# Side-chain swaps at a nanobody interface with an Hpt domain

The target is an Hpt domain-containing protein from Eubacteriales: MSLYKFYRAIDGDFEAACRRFYNENMLQKFLIRFLDEPCCAELNDALGRHDRDAAIKAVHTLTGQARSFGFIRLEKKSAALLQALRGNRDEEITELRYEVTAEYIGIVQAIRSLASELGIFM

The starting binder is a 118-residue nanobody: QVQLVQSGGGLVQAGGSLRLSCAASVRISNSYIVGWYRQAPGKQRELVADILTPRLIDYADSGKGRFTISRDNAKNTVYLQMNRLKPEDTAVYYCHAQSFPDPDDGAWGQGTQVTVSS

The predicted pose of the binder on its target:
């Protein structure tokens, strides 16, 4: 119930996530673990110092994580940002950076709500 | 690729205790969920307990209150302390580790027989 509500809130692919993780208990634990993943912060730090290679590495990692968890919108936006970085398309990079960050923040807030419903105090 | 080596197990009288160990070949961090599963003859493999952090532990109802899972990151080892064992606990016990957010099924230990005599 809580996982289903979480995936509805973020417009995510619950069935895909369930196929990738051994069971729902594992998915719950890894969702909470995702809060400690540094790749979004590393992406923004790399972009701030104009380190294209570091940004590509960070966003590639974020895209893979989003795919694994079924975060459809984050996957699409981060994959687009990856392509814009590879193509050196500065205007797209700026716009997509904000879109990726906004989607990430929404997912983090939804995970914190999920953790609260499960009695896990963060 | 992580390899899991199990130890412990064996024959014990009902009411007794056993401690199972699962040692990892690489450093297991808070990115790994490690758990114990068991399979009795003619039954499907079932979760016994798993752990990511001391605050993120699950126990199956069959062992709740009797079994304790713990993790020693310095030794790269996860333990299952099984107390007040019953004949119904007789099974092959497997440890399992999955790294965040690996799309694979994870790694399995070799299995260890636990036999509880009445």
């Amino acid at each position: 119930m809580s996982l289903y509500k979480f995936y509805r809130a973020i417009d995510g692919d619950f069935e895909a996530a369930c196929r990738r993780f051994y069971n729902e208990n594992m998915l719950q634990k890894f969702l909470i673990r995702f809060l400690d993943e540094p790749c979004c912060a590393e992406l923004n730090d790399a972009l701030g110092r104009h380190d294209r290679d570091a940004a590509i590495k960070a966003v590639h990692t974020l895209t893979g994580q989003a795919r694994s968890f079924g975060f459809i919108r984050l996957e699409k936006k981060s994959a687009a940002l990856l392509q814009a970085l590879r193509g050196n398309r500065d205007e797209e990079i700026t716009e997509l950076r904000y879109e990726v960050t906004a989607e990430y923040i929404g997912i983090v807030q939804a995970i914190r709500s999920l953790a609260s419903e499960l009695g896990i105090f963060m | 690729q992580v390899q899991l080596v199990q130890s412990g197990g064996g024959l014990v009288q009902a009411g007794g205790s056993l401690r199972l160990s699962c040692a990892a070949s690489v450093r297991i961090s808070n990115s790994y969920i490690v758990g114990w599963y068991r399979q009795a003859p003619g039954k499907q493999r079932e979760l016994v307990a798993d752990i990511l952090t001391p605050r993120l532990i699950d126990y199956a109802d069959s062992g709740k209150g009797r079994f304790t899972i713990s993790r020693d990151n310095a030794k790269n080892t996860v333990y299952l302390q099984m107390n007040r064992l019953k004949p119904e606990d007789t099974a092959v016990y497997y440890c399992h580790a999955q790294s965040f957010p690996d799309p694979d099924d994870g790694a399995w230990g070799q299995g260890t027989q636990v036999t509880v005599s009445s």

The site is largely helical, combining the target's hydrophobic Met26, Phe30 and Phe69 with polar Asn25 and basic Lys29 and Arg33. An adjoining target loop carries Phe21, Tyr22 and Asn23. Numbering is sequential along each chain and follows no antibody scheme.

All structures, and all gains or losses of binding, are computed rather than measured. Each trial modifies the best design so far, called the parent sequence, and is compared with it.

## 1. Ile33→Val + Phe100→Tyr

In the binder, Ile33 of CDR1 rests against target Met26, Lys29 and Phe30, while Phe100 of CDR3 meets target Phe30, Arg33, Glu37, Gln65 and Phe69. Predicted binding is much weaker. No reliable complex emerges, so either the shortened side chain or the added hydroxyl could be responsible.

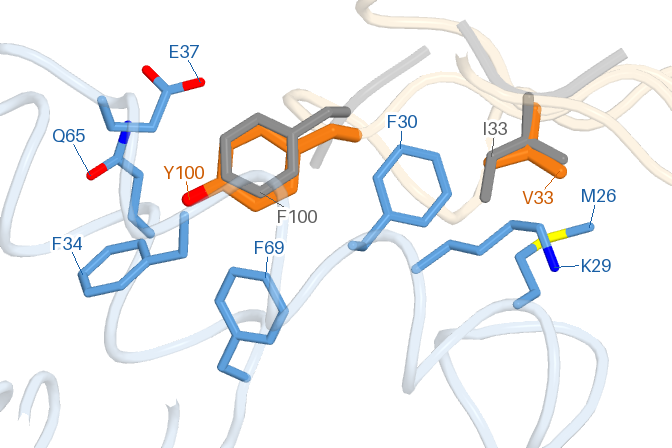
Ile33→Val + Phe100→Tyr near target Met26, Phe30 and Phe69, with old side chains gray, new ones orange and target residues blue. These views use one predicted model apiece and draw its polar contacts as dashes; the text follows the consensus of the predictions, so the two can differ.

## 2. Asp50→Leu + Leu56→Val

Both positions lie in CDR2: Asp50 forms a salt bridge with target Lys29, and Leu56 contacts target Lys29, Ile32 and Ile120. The pair is predicted to be very harmful. The binder's placement becomes uncertain, plausibly because a charge partner and some hydrophobic reach disappear together.

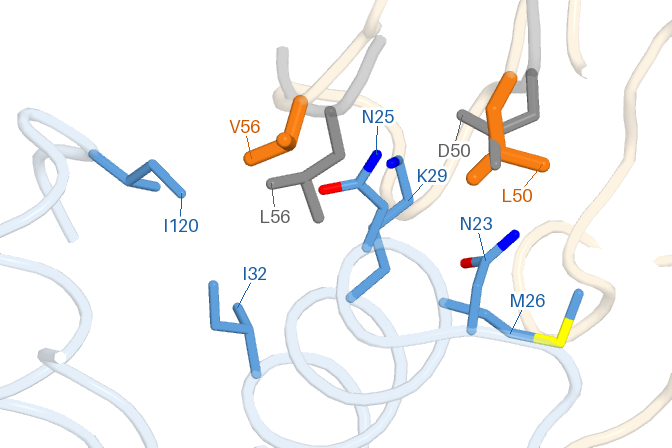
Asp50→Leu + Leu56→Val, laid onto the parent's pose, near target Lys29, Ile32 and Ile120.

## 3. Asp50→Pro

Here only Asp50, a partner of target Lys29, changes. The variant is a far poorer predicted binder and has no dependable pose. Proline cannot form the salt bridge and may also distort the backbone.

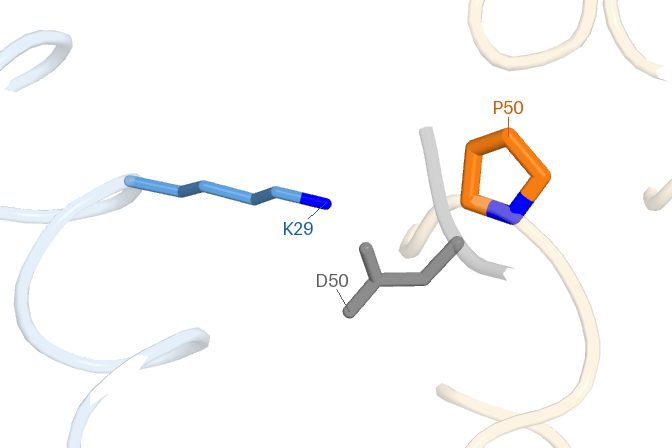
Asp50→Pro beside target Lys29.

## 4. Ile33→Val

This swap removes one carbon from the side chain that touches target Met26, Lys29 and Phe30. It is expected to reduce affinity, and the parent sequence stays. The pose is unresolved, but valine probably covers this hydrophobic patch less fully.

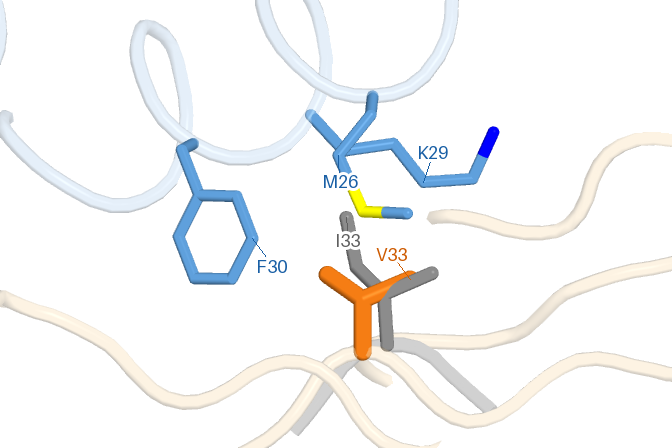
Ile33→Val beside target Met26, Lys29 and Phe30.

## 5. Gln98→Val + Ser99→Tyr

In CDR3, Gln98 lies against target Met26 and Phe30, and Ser99 only grazes Phe30. Predicted binding is stronger, and the variant becomes the parent sequence. The new residues keep the same partners, although the binder's framework Tyr37 loses its hydrogen bond to target Asn23. Valine may suit this nonpolar surface better than an amide, but the two swaps are not separated.

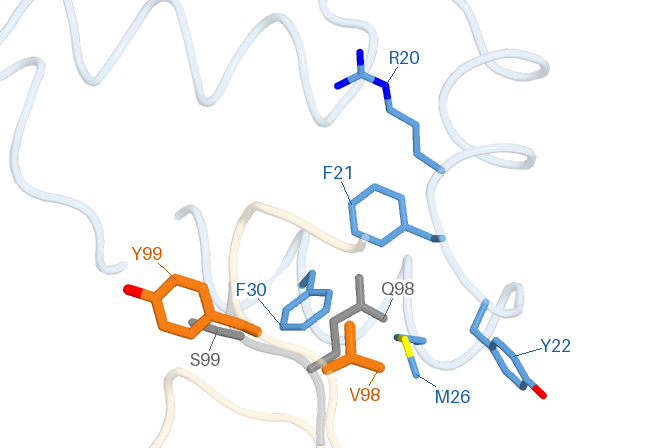
Gln98→Val + Ser99→Tyr near target Tyr22, Met26 and Phe30.

## 6. Ile33→Trp

A large aromatic side chain replaces the isoleucine facing target Met26, Lys29 and Phe30. The swap is expected to enhance affinity greatly and is carried forward.

Trp33 touches the same residues, and its broad ring probably covers them more completely. Elsewhere, binder Tyr37 regains its hydrogen bond to target Asn23, while binder Leu47 contacts target Asn25 and Asp50 hydrogen-bonds to it. The backbone of binder Asn30 loses a hydrogen bond to target Arg33.

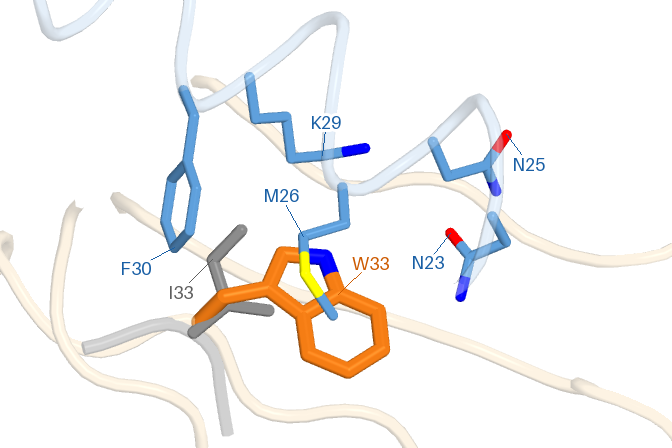
Ile33→Trp near target Asn23, Asn25, Met26, Lys29 and Phe30.

## 7. Gly106→Asn

Gly106, in CDR3, has no persistent contact with the target. The swap is predicted to be harmless but no real help, so the parent sequence stays. Asn106 leans on target Tyr22 and hydrogen-bonds to it, and binder Pro101 reaches target Gln65. Losses elsewhere, including binder Ser31's hydrogen bond to target Arg33, may offset these gains.

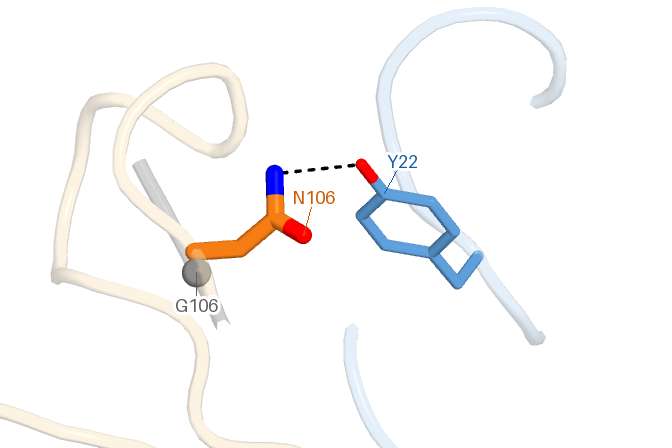
Gly106→Asn beside target Tyr22.

## 8. Tyr99→Gly + Gly106→Asn

Tyr99 only brushes target Phe30, and Gly106 has no steady partner. The variant is a better predicted binder and becomes the parent sequence.

Asn106 again engages target Tyr22, Pro101 reaches target Gln65, and Ser31 loses its hydrogen bond. Since Asn106 alone is neutral, the gain appears to need Gly99, by itself or in combination. Glycine adds no contact, but may let CDR3 adopt a more favorable shape.

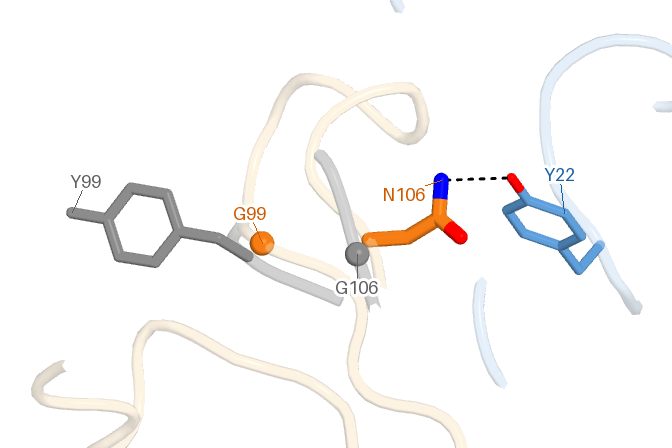
Tyr99→Gly + Gly106→Asn near target Tyr22.

## 9. Trp33→Val + Pro101→Asp

In the parent sequence, Trp33 now covers target Asn23, Met26 and Phe30, and Pro101 touches target Gln65. Predicted binding is far weaker. Val33 meets Met26, Lys29 and Phe30, Asp101 finds no steady partner, and binder Tyr37 loses its bond to target Asn23. New salt bridges from binder Asp102 and Asp104 to target Arg20 apparently cannot compensate.

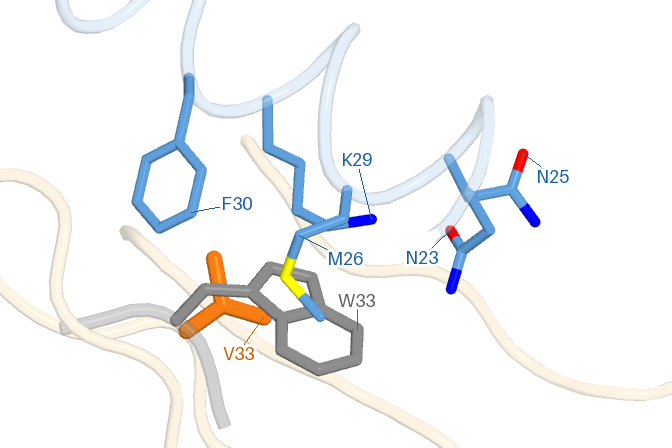
Trp33→Val near target Asn23, Met26 and Phe30.

## 10. Leu56→Asp + Phe100→Val

Leu56 sits against target Lys29, Ile32 and Ile120, and Phe100 against target Phe30, Arg33, Phe34, Glu37 and Phe69. The swaps are expected to reduce affinity sharply. No trustworthy pose results, but placing a charge beside isoleucines and removing a ring from an aromatic cluster are both plausible costs.

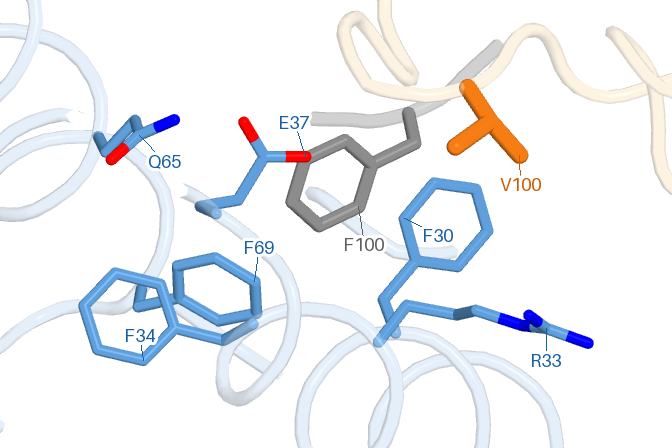
Phe100→Val near target Phe30, Phe34 and Phe69.

## 11. Trp33→Phe + Asn106→Tyr

Trp33 spans target Asn23, Met26 and Phe30, while Asn106 hydrogen-bonds to target Tyr22. This is a much poorer predicted binder. Phe33 keeps Met26 and Phe30 but trades Asn23 for Lys29, and Tyr106 only skims Tyr22. A smaller ring may not substitute for tryptophan, though the lost hydrogen bond could also matter.

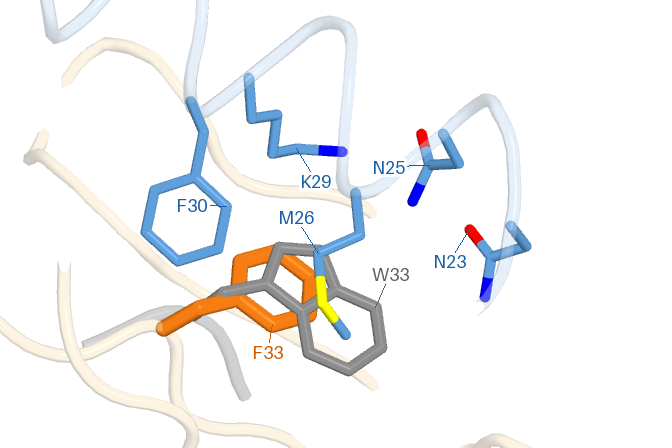
Trp33→Phe near target Asn23, Met26, Lys29 and Phe30.

## 12. Trp33→Val + Gly99→Ser

Trp33 lies over target Asn23, Met26 and Phe30, whereas Gly99 hardly reaches Phe30. The combination is predicted to be very harmful. Ser99 remains peripheral, and Val33 no longer meets Asn23. Binder Tyr37 and Asp50 lose their hydrogen bonds to target Asn23 and Asn25, suggesting that tryptophan helps seat its neighbors.

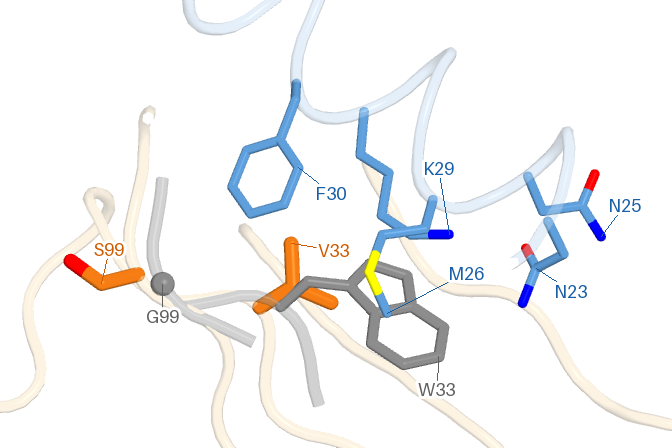
Trp33→Val + Gly99→Ser near target Asn23, Asn25, Met26 and Phe30.

## 13. Val98→Thr + Pro103→Ser

Val98 contacts target Tyr22, Met26 and Phe30. Pro103, also in CDR3, rests on target Arg20, Phe21 and Tyr22, with a backbone hydrogen bond to Tyr22. Predicted binding is much weaker, and the pose is uncertain. Both swaps put hydroxyls where nonpolar groups meet the target, and losing proline may loosen the loop.

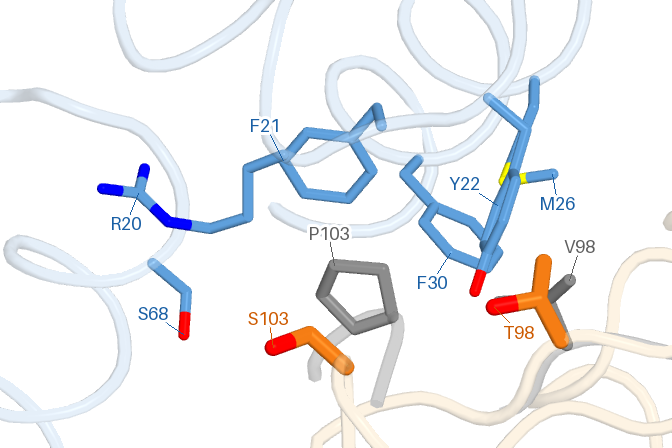
Val98→Thr + Pro103→Ser, laid onto the parent's pose, near target Phe21, Tyr22, Met26 and Phe30.

## 14. Asp50→Thr + Phe100→Ile

Asp50 bonds with target Asn25 and Lys29, and Phe100 adjoins target Phe30, Phe34 and Phe69. A large reduction in affinity is expected. No convincing complex forms in the model, perhaps because threonine lacks the charge, isoleucine lacks the flat ring, or both.

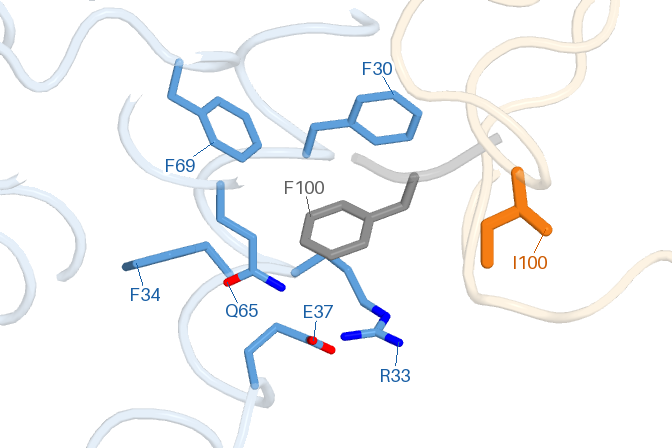
Phe100→Ile, laid onto the parent's pose, near target Phe30, Phe34 and Phe69.

## 15. Asp50→Tyr + Pro103→Gly

These swaps replace the partner of target Asn25 and Lys29 and the proline lying on target Arg20, Phe21 and Tyr22. The result is a far poorer predicted binder. It docks differently, with Tyr50 against target Lys29 and Phe30 and Gly103 just brushing target Arg67. The original residues may help fix the binder's orientation.

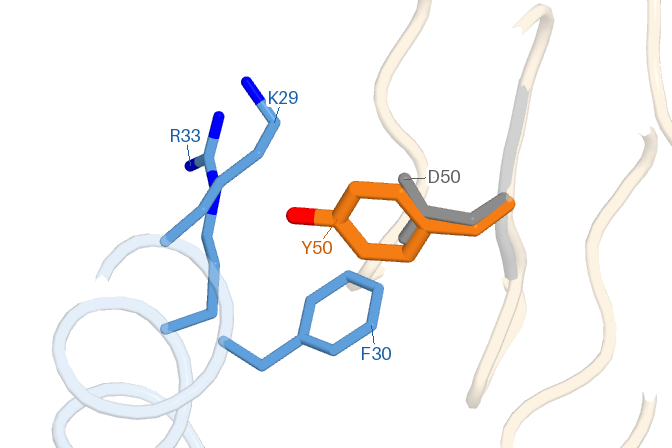
Asp50→Tyr, with the old binder laid onto the new pose, near target Lys29, Phe30 and Arg33.

## 16. Trp33→Gly + Asn106→Ser

Trp33 contacts target Asn23, Met26 and Phe30, and Asn106 engages target Tyr22. The pair is predicted to be severely harmful. Gly33 scarcely touches the patch, Ser106 has no lasting contact, and binder Asp50 and Asp58 leave target Asn25. New contacts, including binder Tyr37 with target Tyr22, seem unable to replace the missing ring.

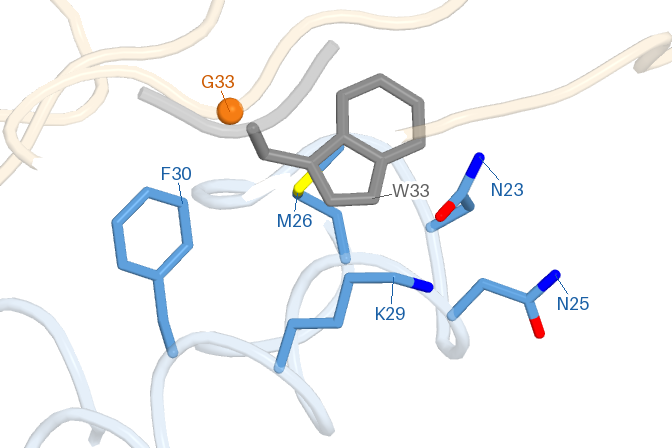
Trp33→Gly near target Asn25, Met26 and Phe30.

## 17. Asn30→Asp + Ser31→Gly

Both CDR1 residues make only glancing contact with target Arg33. Predicted binding is weaker. Asp30 forms no salt bridge with that arginine, and Gly31 merely grazes target Phe30. The contacts do not explain the loss.

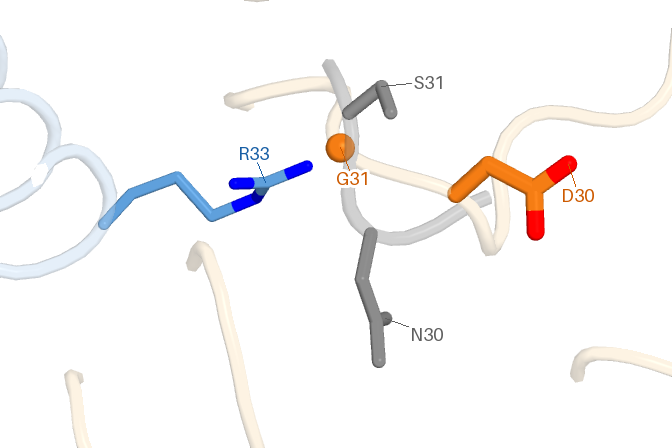
Asn30→Asp + Ser31→Gly beside target Arg33.

## 18. Trp33→Val + Val98→Gln

Both binder residues touch target Met26 and Phe30, with Trp33 also reaching Asn23 and Val98 reaching Tyr22. The swaps are expected to reduce affinity greatly. Val33 and Gln98 keep the shared partners but lose Asn23 and Tyr22, and binder Leu52 leaves target Phe30. The hydrophobic center is probably less well filled.

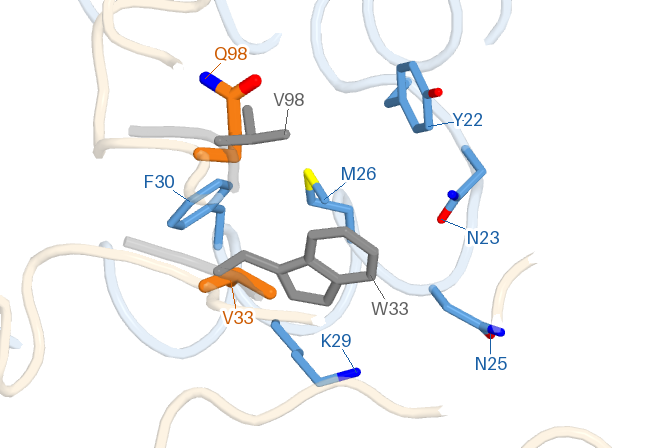
Trp33→Val + Val98→Gln near target Tyr22, Asn23, Met26 and Phe30.

## The final design and what the target favors

The best design comes from trial 8 and carries Ile33→Trp + Gln98→Val + Ser99→Gly + Gly106→Asn. Its interface is confidently modelled, and its predicted binding is far stronger than that of the starting nanobody.

Final sequence: QVQLVQSGGGLVQAGGSLRLSCAASVRISNSYWVGWYRQAPGKQRELVADILTPRLIDYADSGKGRFTISRDNAKNTVYLQMNRLKPEDTAVYYCHAVGFPDPDDNAWGQGTQVTVSS

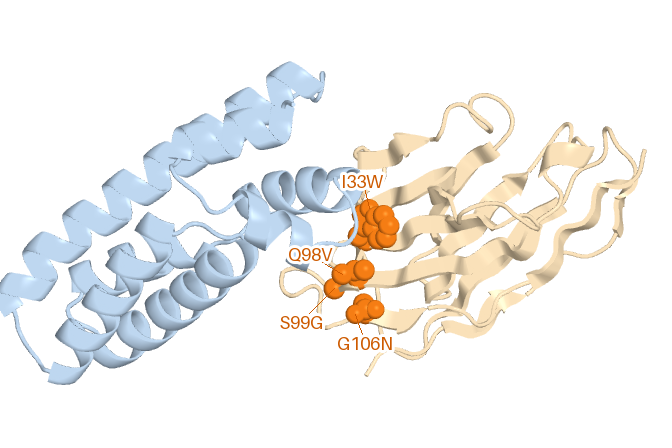
The final complex, with the target pale blue, the binder pale orange and side chains that differ from the start as orange spheres.

The predictions favor broad hydrophobic cover of target Met26 and Phe30. Tryptophan at binder position 33 has the clearest support, with nonpolar Val98 beside it. Around this center, they favor acidic Asp50 facing target Asn25 and Lys29, Leu56 against target Ile32 and Ile120, Phe100 among the target's phenylalanines, and Pro103 on the target loop bearing Tyr22. Asn106 also meets Tyr22, but is predicted to help only in a design that includes Gly99. Binder Asp58 and Tyr37 supply polar contacts that no trial tests directly.

The predictions disfavor shrinking position 33, removing the charge at 50, replacing Phe100 or Pro103, and adding polar groups against the nonpolar patches. Much of this evidence comes from paired swaps, so individual contributions remain uncertain, and an extra hydrogen bond or salt bridge does not by itself make a better predicted binder.